The target is signal transduction protein TRAP.

Target sequence: MKKLYTSYGTYGFLHQIKINNPTHQLFQFSASDTSVIFEETDGETVLKSPSIYEVIKEIGEFSEHHFYCAIFIPSTEDHAYQLEKKLISVDDNFRNFGGFKSYRLLRPAKGTTYKIYFGFADRHAYEDFKQSDAFNDHFSKDALSHYFGSSGQHSSYFERYLYPIKE

Starting binder sequence: RTMRELVRAFMRSPESPEMMQAFHAENEELVEAFFYSFDQGDDRGLREILAELRKRLAAFSVRWNQ

In silico complex, binder last:
């Protein structure tokens, strides 16, 4: 089963991991005045103590030159199957939106907080996509709210933006 | 302290990078909410989540060093 592994850290620390492992395909991005790195593989990861996700749907390929939005979708054991079924069933036509590059639906190895990556040419293209019926009917907070975990003040649906690292 | 200084101070914890990565993976949802609050300029939310993260980190550090 293909998995996606992620870690946060400082730019220098994560960048050294990439340099030391040139045979592994690692993607590093800028986020919230820190850095994030991920590796998608069906083999072993070089990341120590990563967050671990199973890739259950994918479109396109990752690139360090693209913008990514990571969407966190909290669910429960009772709702997770239906959440997956709903998301898997979404028609792939959203791939035709301007600037679209890649998509991943990710099942957590632990717990029930699902993750989606949307890869776009840049942030503006992604924000245009967020105005579409496809996004609002299938991927928005409102569209998925029936599947959320009820931790009131602890868990919620939110988005994180990942930017290409500039020189 | 500014929000940026708080984020950097949290990321520069005196704990090892390996322990911090394990802590982040175990607490990913709260860590991501922390960074989301920073991204939105939500100073109050950032500080409230940071307080909880520091509490969890202290407990995690005890377990990690056993």

All structures and binding outcomes here are computed from models of the complex, not measured.

## Mutant 1: positions 8, 11, 36 and 38

The binder changes R to A at position 8, M to Y at position 11, Y to K at position 36 and F to L at position 38. Predicted binding is greatly reduced, so the start remains the working design.

On the binder's first helix, R8 originally forms a salt bridge with target D33, and M11 rests against target G9 and T34. On the second, Y36 meets target F158 and F38 meets target S32. The mutant cannot be placed reliably, and no single mutation can be blamed.

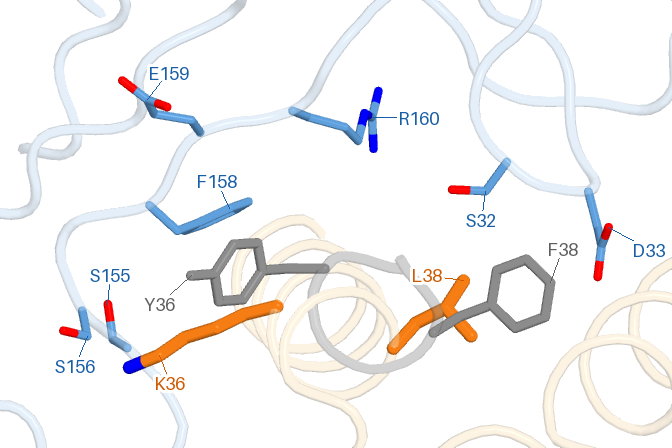
Y to K at position 36 and F to L at position 38 near target S32, D33 and F158, with old side chains gray, new ones orange and target residues blue. Only one of the repeated predictions is pictured each time, with dashes for its possible hydrogen bonds; the text goes by what most predictions agree on, which may be fewer bonds.

## Mutant 2: position 29

Changing E to V at position 29 greatly improves predicted binding, and this becomes the working design.

The second-helix glutamate hydrogen-bonds to target T113, whereas valine packs against it. Threonine has a methyl group as well as a hydroxyl, so a compact nonpolar neighbor may suit it while avoiding the cost of burying a charge. Binder H24 also gains contact with target Y8, and binder A25 with target P50 and S51. The salt bridge from binder R4 to target D33 and the hydrogen bond from binder E32 to target Y8 are lost.

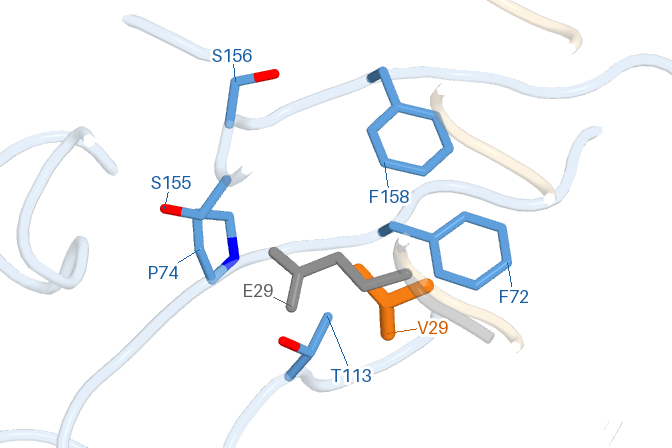
E to V at position 29, with target F72, T113 and F158.

## Mutant 3: position 24

With H to F at position 24, predicted binding is reduced, so histidine stays.

Either ring lies against target Y8. Elsewhere, binder A25 loses its contacts with target P50 and S51, although other contacts appear, including a hydrogen bond from binder E32 to target Y8. The larger, nonpolar ring may seat the second helix less favorably.

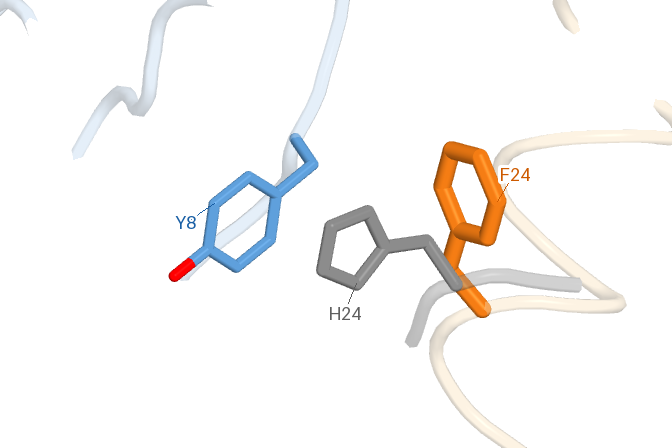
H to F at position 24, beside target Y8.

## Mutant 4: position 28

The mutation E to M at position 28 sharply reduces predicted binding and is dropped.

From the second helix, E28 hydrogen-bonds to target Y8, S51 and Y53, packs among the rings of target Y8, Y53 and F72, and pairs with target K115. Methionine could offer packing, but cannot replace the carboxylate's polar interactions. That probably explains why the model finds no dependable binding arrangement.

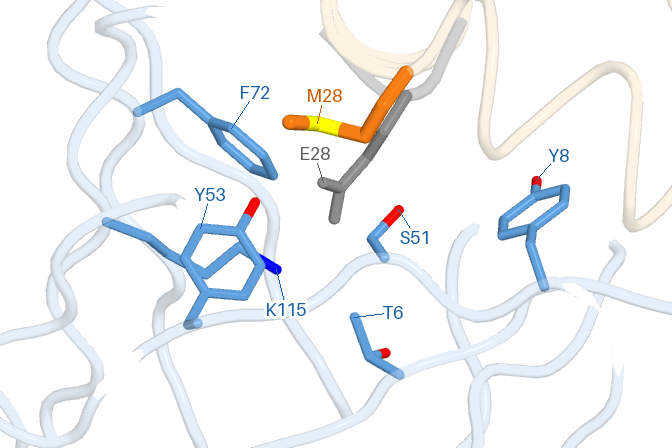
E to M at position 28, among target Y8, S51, Y53, F72 and K115.

## Mutant 5: position 36

Predicted binding is essentially unchanged by Y to R at position 36, and the working design keeps tyrosine.

Both side chains lean on target F158, suggesting that arginine's long chain and flat tip can stand in for the ring. Binder R4 and M11 gain contacts while binder E18 and A25 lose theirs, and these shifts may cancel.

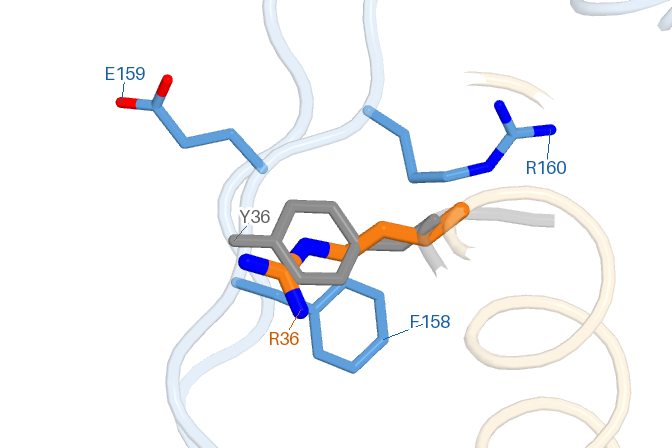
Y to R at position 36, alongside target F158, E159 and R160.

## Mutant 6: position 32

Switching E to W at position 32 leaves predicted binding greatly reduced. Tryptophan is not kept.

Binder E32 reaches from the second helix in among target Y8, F72 and F158 and forms a salt bridge with target R160. Those aromatic neighbors might seem to welcome tryptophan, but the mutant has no trustworthy placement. Its rigid double ring is probably too bulky, and it cannot accept a hydrogen bond from arginine as glutamate does.

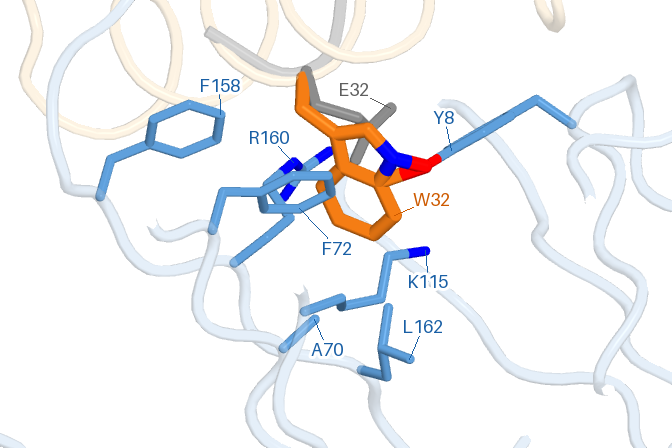
E to W at position 32, with target Y8, F72, F158 and R160.

## Mutant 7: position 48

After E to N at position 48, predicted binding is about the same, and the working design stays as it is.

This third-helix glutamate only grazes target Q153, and asparagine makes no consistent contact. There seems to be little to gain or lose at such a peripheral position.

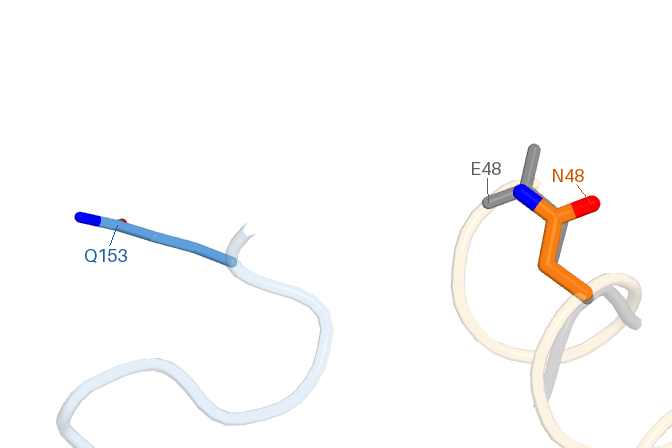
E to N at position 48, near target Q153.

## Mutant 8: position 28

Here the mutation is E to R at position 28. Predicted binding is strongly reduced, so glutamate remains.

No reliable complex emerges. Arginine would bring a positive charge toward target K115, and hydrogen-bond donors to a site where glutamate accepts bonds from target Y8, S51 and Y53. Together with the methionine result, this suggests that the site favors a negatively charged acceptor.

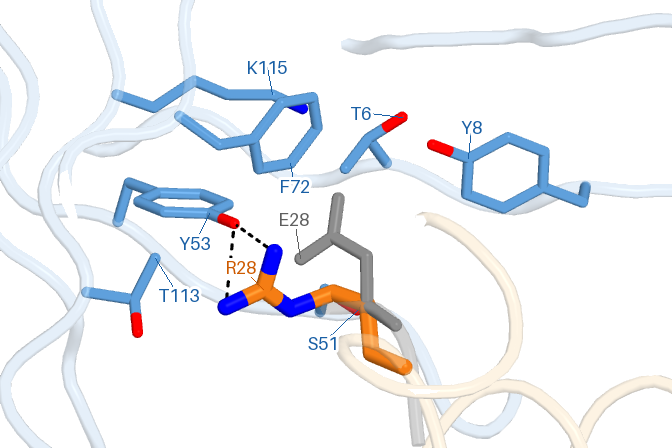
E to R at position 28, among target Y8, S51, Y53 and K115.

## Mutant 9: positions 32, 33, 36 and 39

This mutant combines E to Q at position 32, A to Q at position 33, Y to H at position 36 and D to E at position 39. Predicted binding is reduced, and the set is discarded.

The binder docks differently. Its D39 contacts target S32 and R160, but E39 occupies the site formed by target Y8, S51, Y53, F72 and K115, previously held by binder E28. Binder positions 32, 33 and 36 all leave target F158: Q32 moves to target S7, Y8 and S49, Q33 has no stable partner, and H36 hydrogen-bonds to target S51. So broad a rearrangement says little about any one mutation.

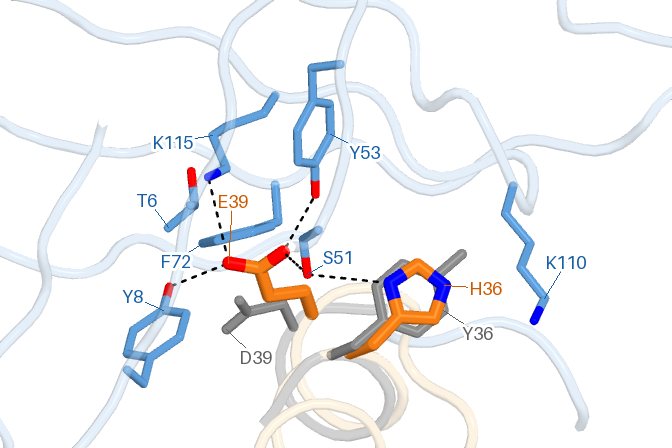
D to E at position 39 and Y to H at position 36, with the old binder overlaid on the new pose near target Y8, S51, Y53 and K115.

## Mutant 10: position 25

Going from A to M at position 25 reduces predicted binding by a wide margin, and alanine is retained.

Binder A25 sits against target P50 and makes a backbone hydrogen bond with target S51. Methionine touches target S49 and P50 but lacks that bond. Despite gains elsewhere, target Y8 loses its packing with binder H24 and its hydrogen bond with binder E28. The longer side chain likely wedges this part of the second helix away.

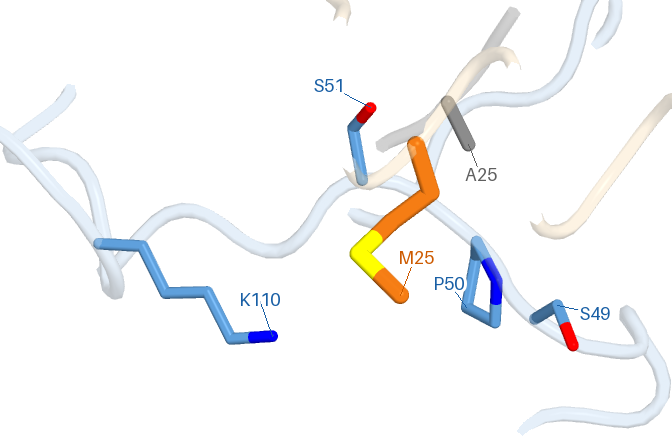
A to M at position 25, next to target S49, P50 and S51.

## Mutant 11: position 32

On its own, E to Q at position 32 improves predicted binding, giving a new working design.

Glutamine preserves the packing against target Y8, F72, F158 and R160, and replaces the salt bridge to R160 with a hydrogen bond. Binder R4 also regains its salt bridge with target D33. A neutral amide may be easier to bury among aromatic rings, and unlike tryptophan it keeps glutamate's shape.

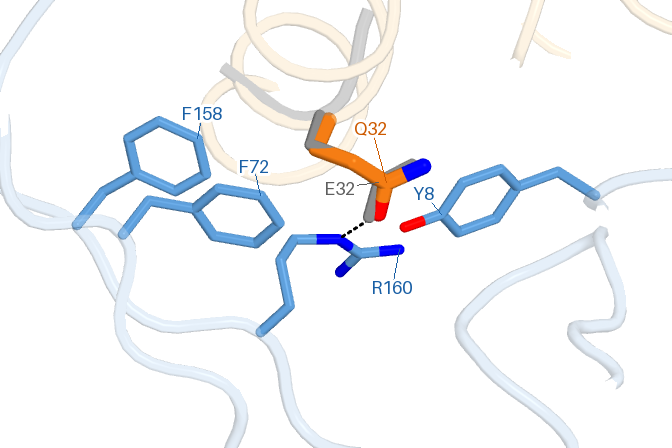
E to Q at position 32, surrounded by target Y8, F72, F158 and R160.

## Mutant 12: positions 25, 32, 36 and 38

The mutations are A to S at position 25, Q to E at position 32, Y to S at position 36 and F to K at position 38. Together they reduce predicted binding and are not carried forward.

Binder S25 and S36 add hydrogen bonds to the target backbone at S49 and E159, respectively. Binder E32 restores the salt bridge to target R160, and K38 pairs with target D33 where F38 has no lasting contact. Meanwhile, binder R4 loses target D33 and binder M11 loses target T34. Giving up Q32 may contribute, but the causes cannot be separated. New polar contacts do not guarantee a gain, since they must repay the cost of shedding water.

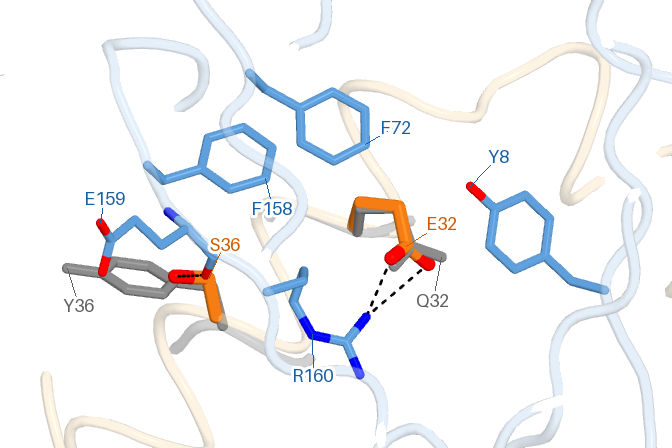
Q to E at position 32 and Y to S at position 36, with target Y8, F158, E159 and R160.

## Mutant 13: positions 11, 20, 32 and 33

This mutant carries M to V at position 11, M to Y at position 20, Q to E at position 32 and A to L at position 33. Predicted binding is improved, and the whole set enters the working design.

Binder V11 keeps methionine's contact with target T34. Y20 lies against target Y8 and G9, where M20 has no regular partner, and L33 extends alanine's contact with target F158 to target H154. Binder E32 again forms a salt bridge with target R160, while binder A25 loses its backbone bond to target S51. The added packing plausibly outweighs the return to glutamate, though no mutant isolates it.

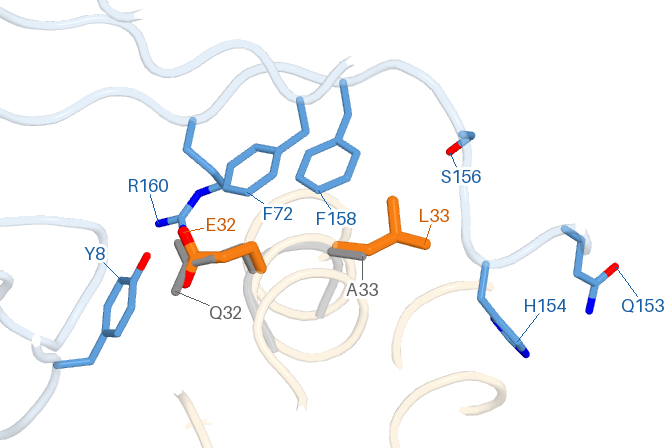
Q to E at position 32 and A to L at position 33, near target F72, H154, F158 and R160.

## Mutant 14: positions 18, 28, 35 and 36

With E to N at position 18, E to K at position 28, F to W at position 35 and Y to I at position 36, predicted binding is severely reduced. None is kept.

In the working design, E18 touches target F13, F35 touches target T34 and R160, and Y36 touches target F158. The mutant yields no credible pose to compare. Binder K28 is the leading suspect, because it would face target K115 with a like charge and both single mutations here fare badly, but the others may contribute.

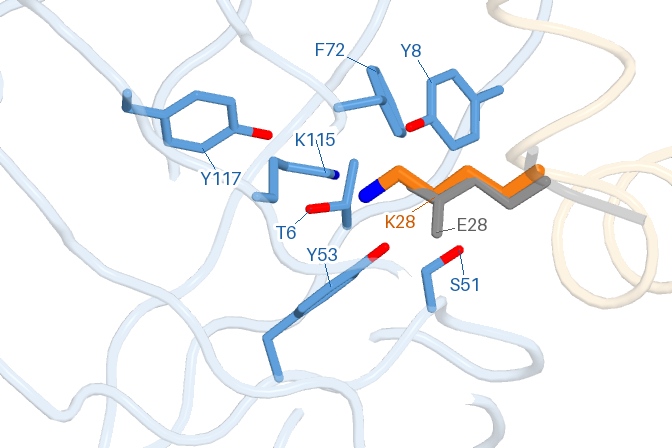
E to K at position 28, with the mutant overlaid on the earlier pose near target Y8, S51, Y53 and K115.

## Mutant 15: positions 8, 17, 38 and 39

Combining R to K at position 8, P to K at position 17, F to I at position 38 and D to L at position 39 greatly reduces predicted binding. The working design stands.

Binder K8 loses arginine's salt bridge to target D33, K17 only brushes target F13 where proline packs, and I38 loses contact with target S32. L39 merely skims S32 and cannot reproduce aspartate's hydrogen bond to it or its salt bridge with target R160. Binder V11, E18 and Y20 also lose packing, suggesting a general loosening.

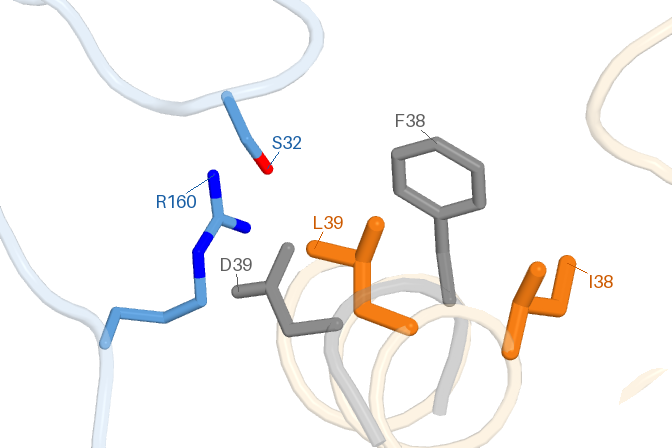
D to L at position 39 and F to I at position 38, beside target S32 and R160.

## Mutant 16: position 8

Taken alone, R to K at position 8 leaves predicted binding effectively unchanged, and arginine stays.

Lysine keeps the charge but not the salt bridge to target D33, so that bridge appears dispensable. The previous mutant's decline therefore more likely stems from its other mutations or their combination.

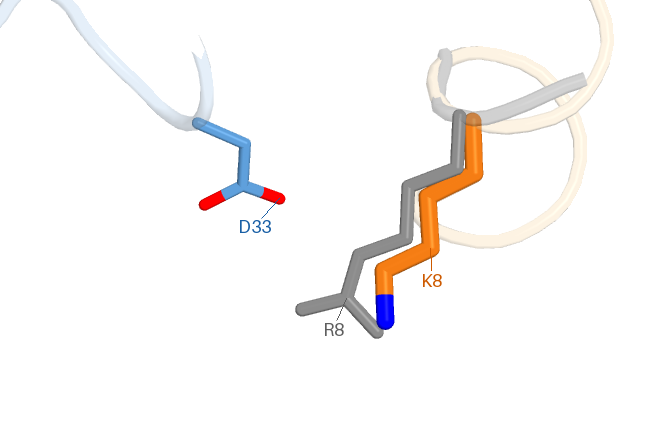
R to K at position 8, near target D33.

## The resulting design

Mutant 13 is the best overall, with predicted binding greatly improved over the start. It differs from the starting binder by V11, Y20, V29 and L33.

Final sequence: RTMRELVRAFVRSPESPEMYQAFHAENEVLVELFFYSFDQGDDRGLREILAELRKRLAAFSVRWNQ

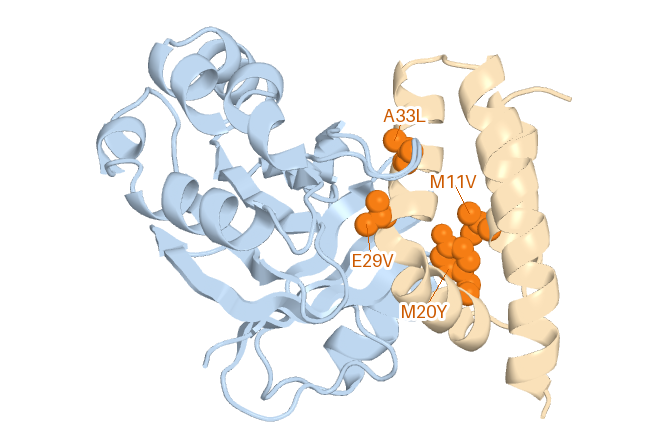
The whole final complex, with the target pale blue, the binder pale orange and side chains that differ from the start as orange spheres.

## What the predictions favor

The binder's second helix carries most of the interface. The predictions favor glutamate at position 28, facing target Y8, S51, Y53 and K115, with a small residue at 25 and a compact nonpolar one at 29. Position 32 suits a medium-sized polar side chain that reaches target R160. Glutamine beats glutamate in the direct comparison, although it is untested in the final background.

Around this core, aromatic Y20 and hydrophobic L33 extend the packing, and D39 engages target S32 and R160, but support for each comes only from combined mutations. Binder positions 8, 36 and 48 tolerate the single changes tried. The choices to avoid, on these predictions, are a nonpolar or positive residue at 28, added bulk at 25 or 32, and phenylalanine at 24.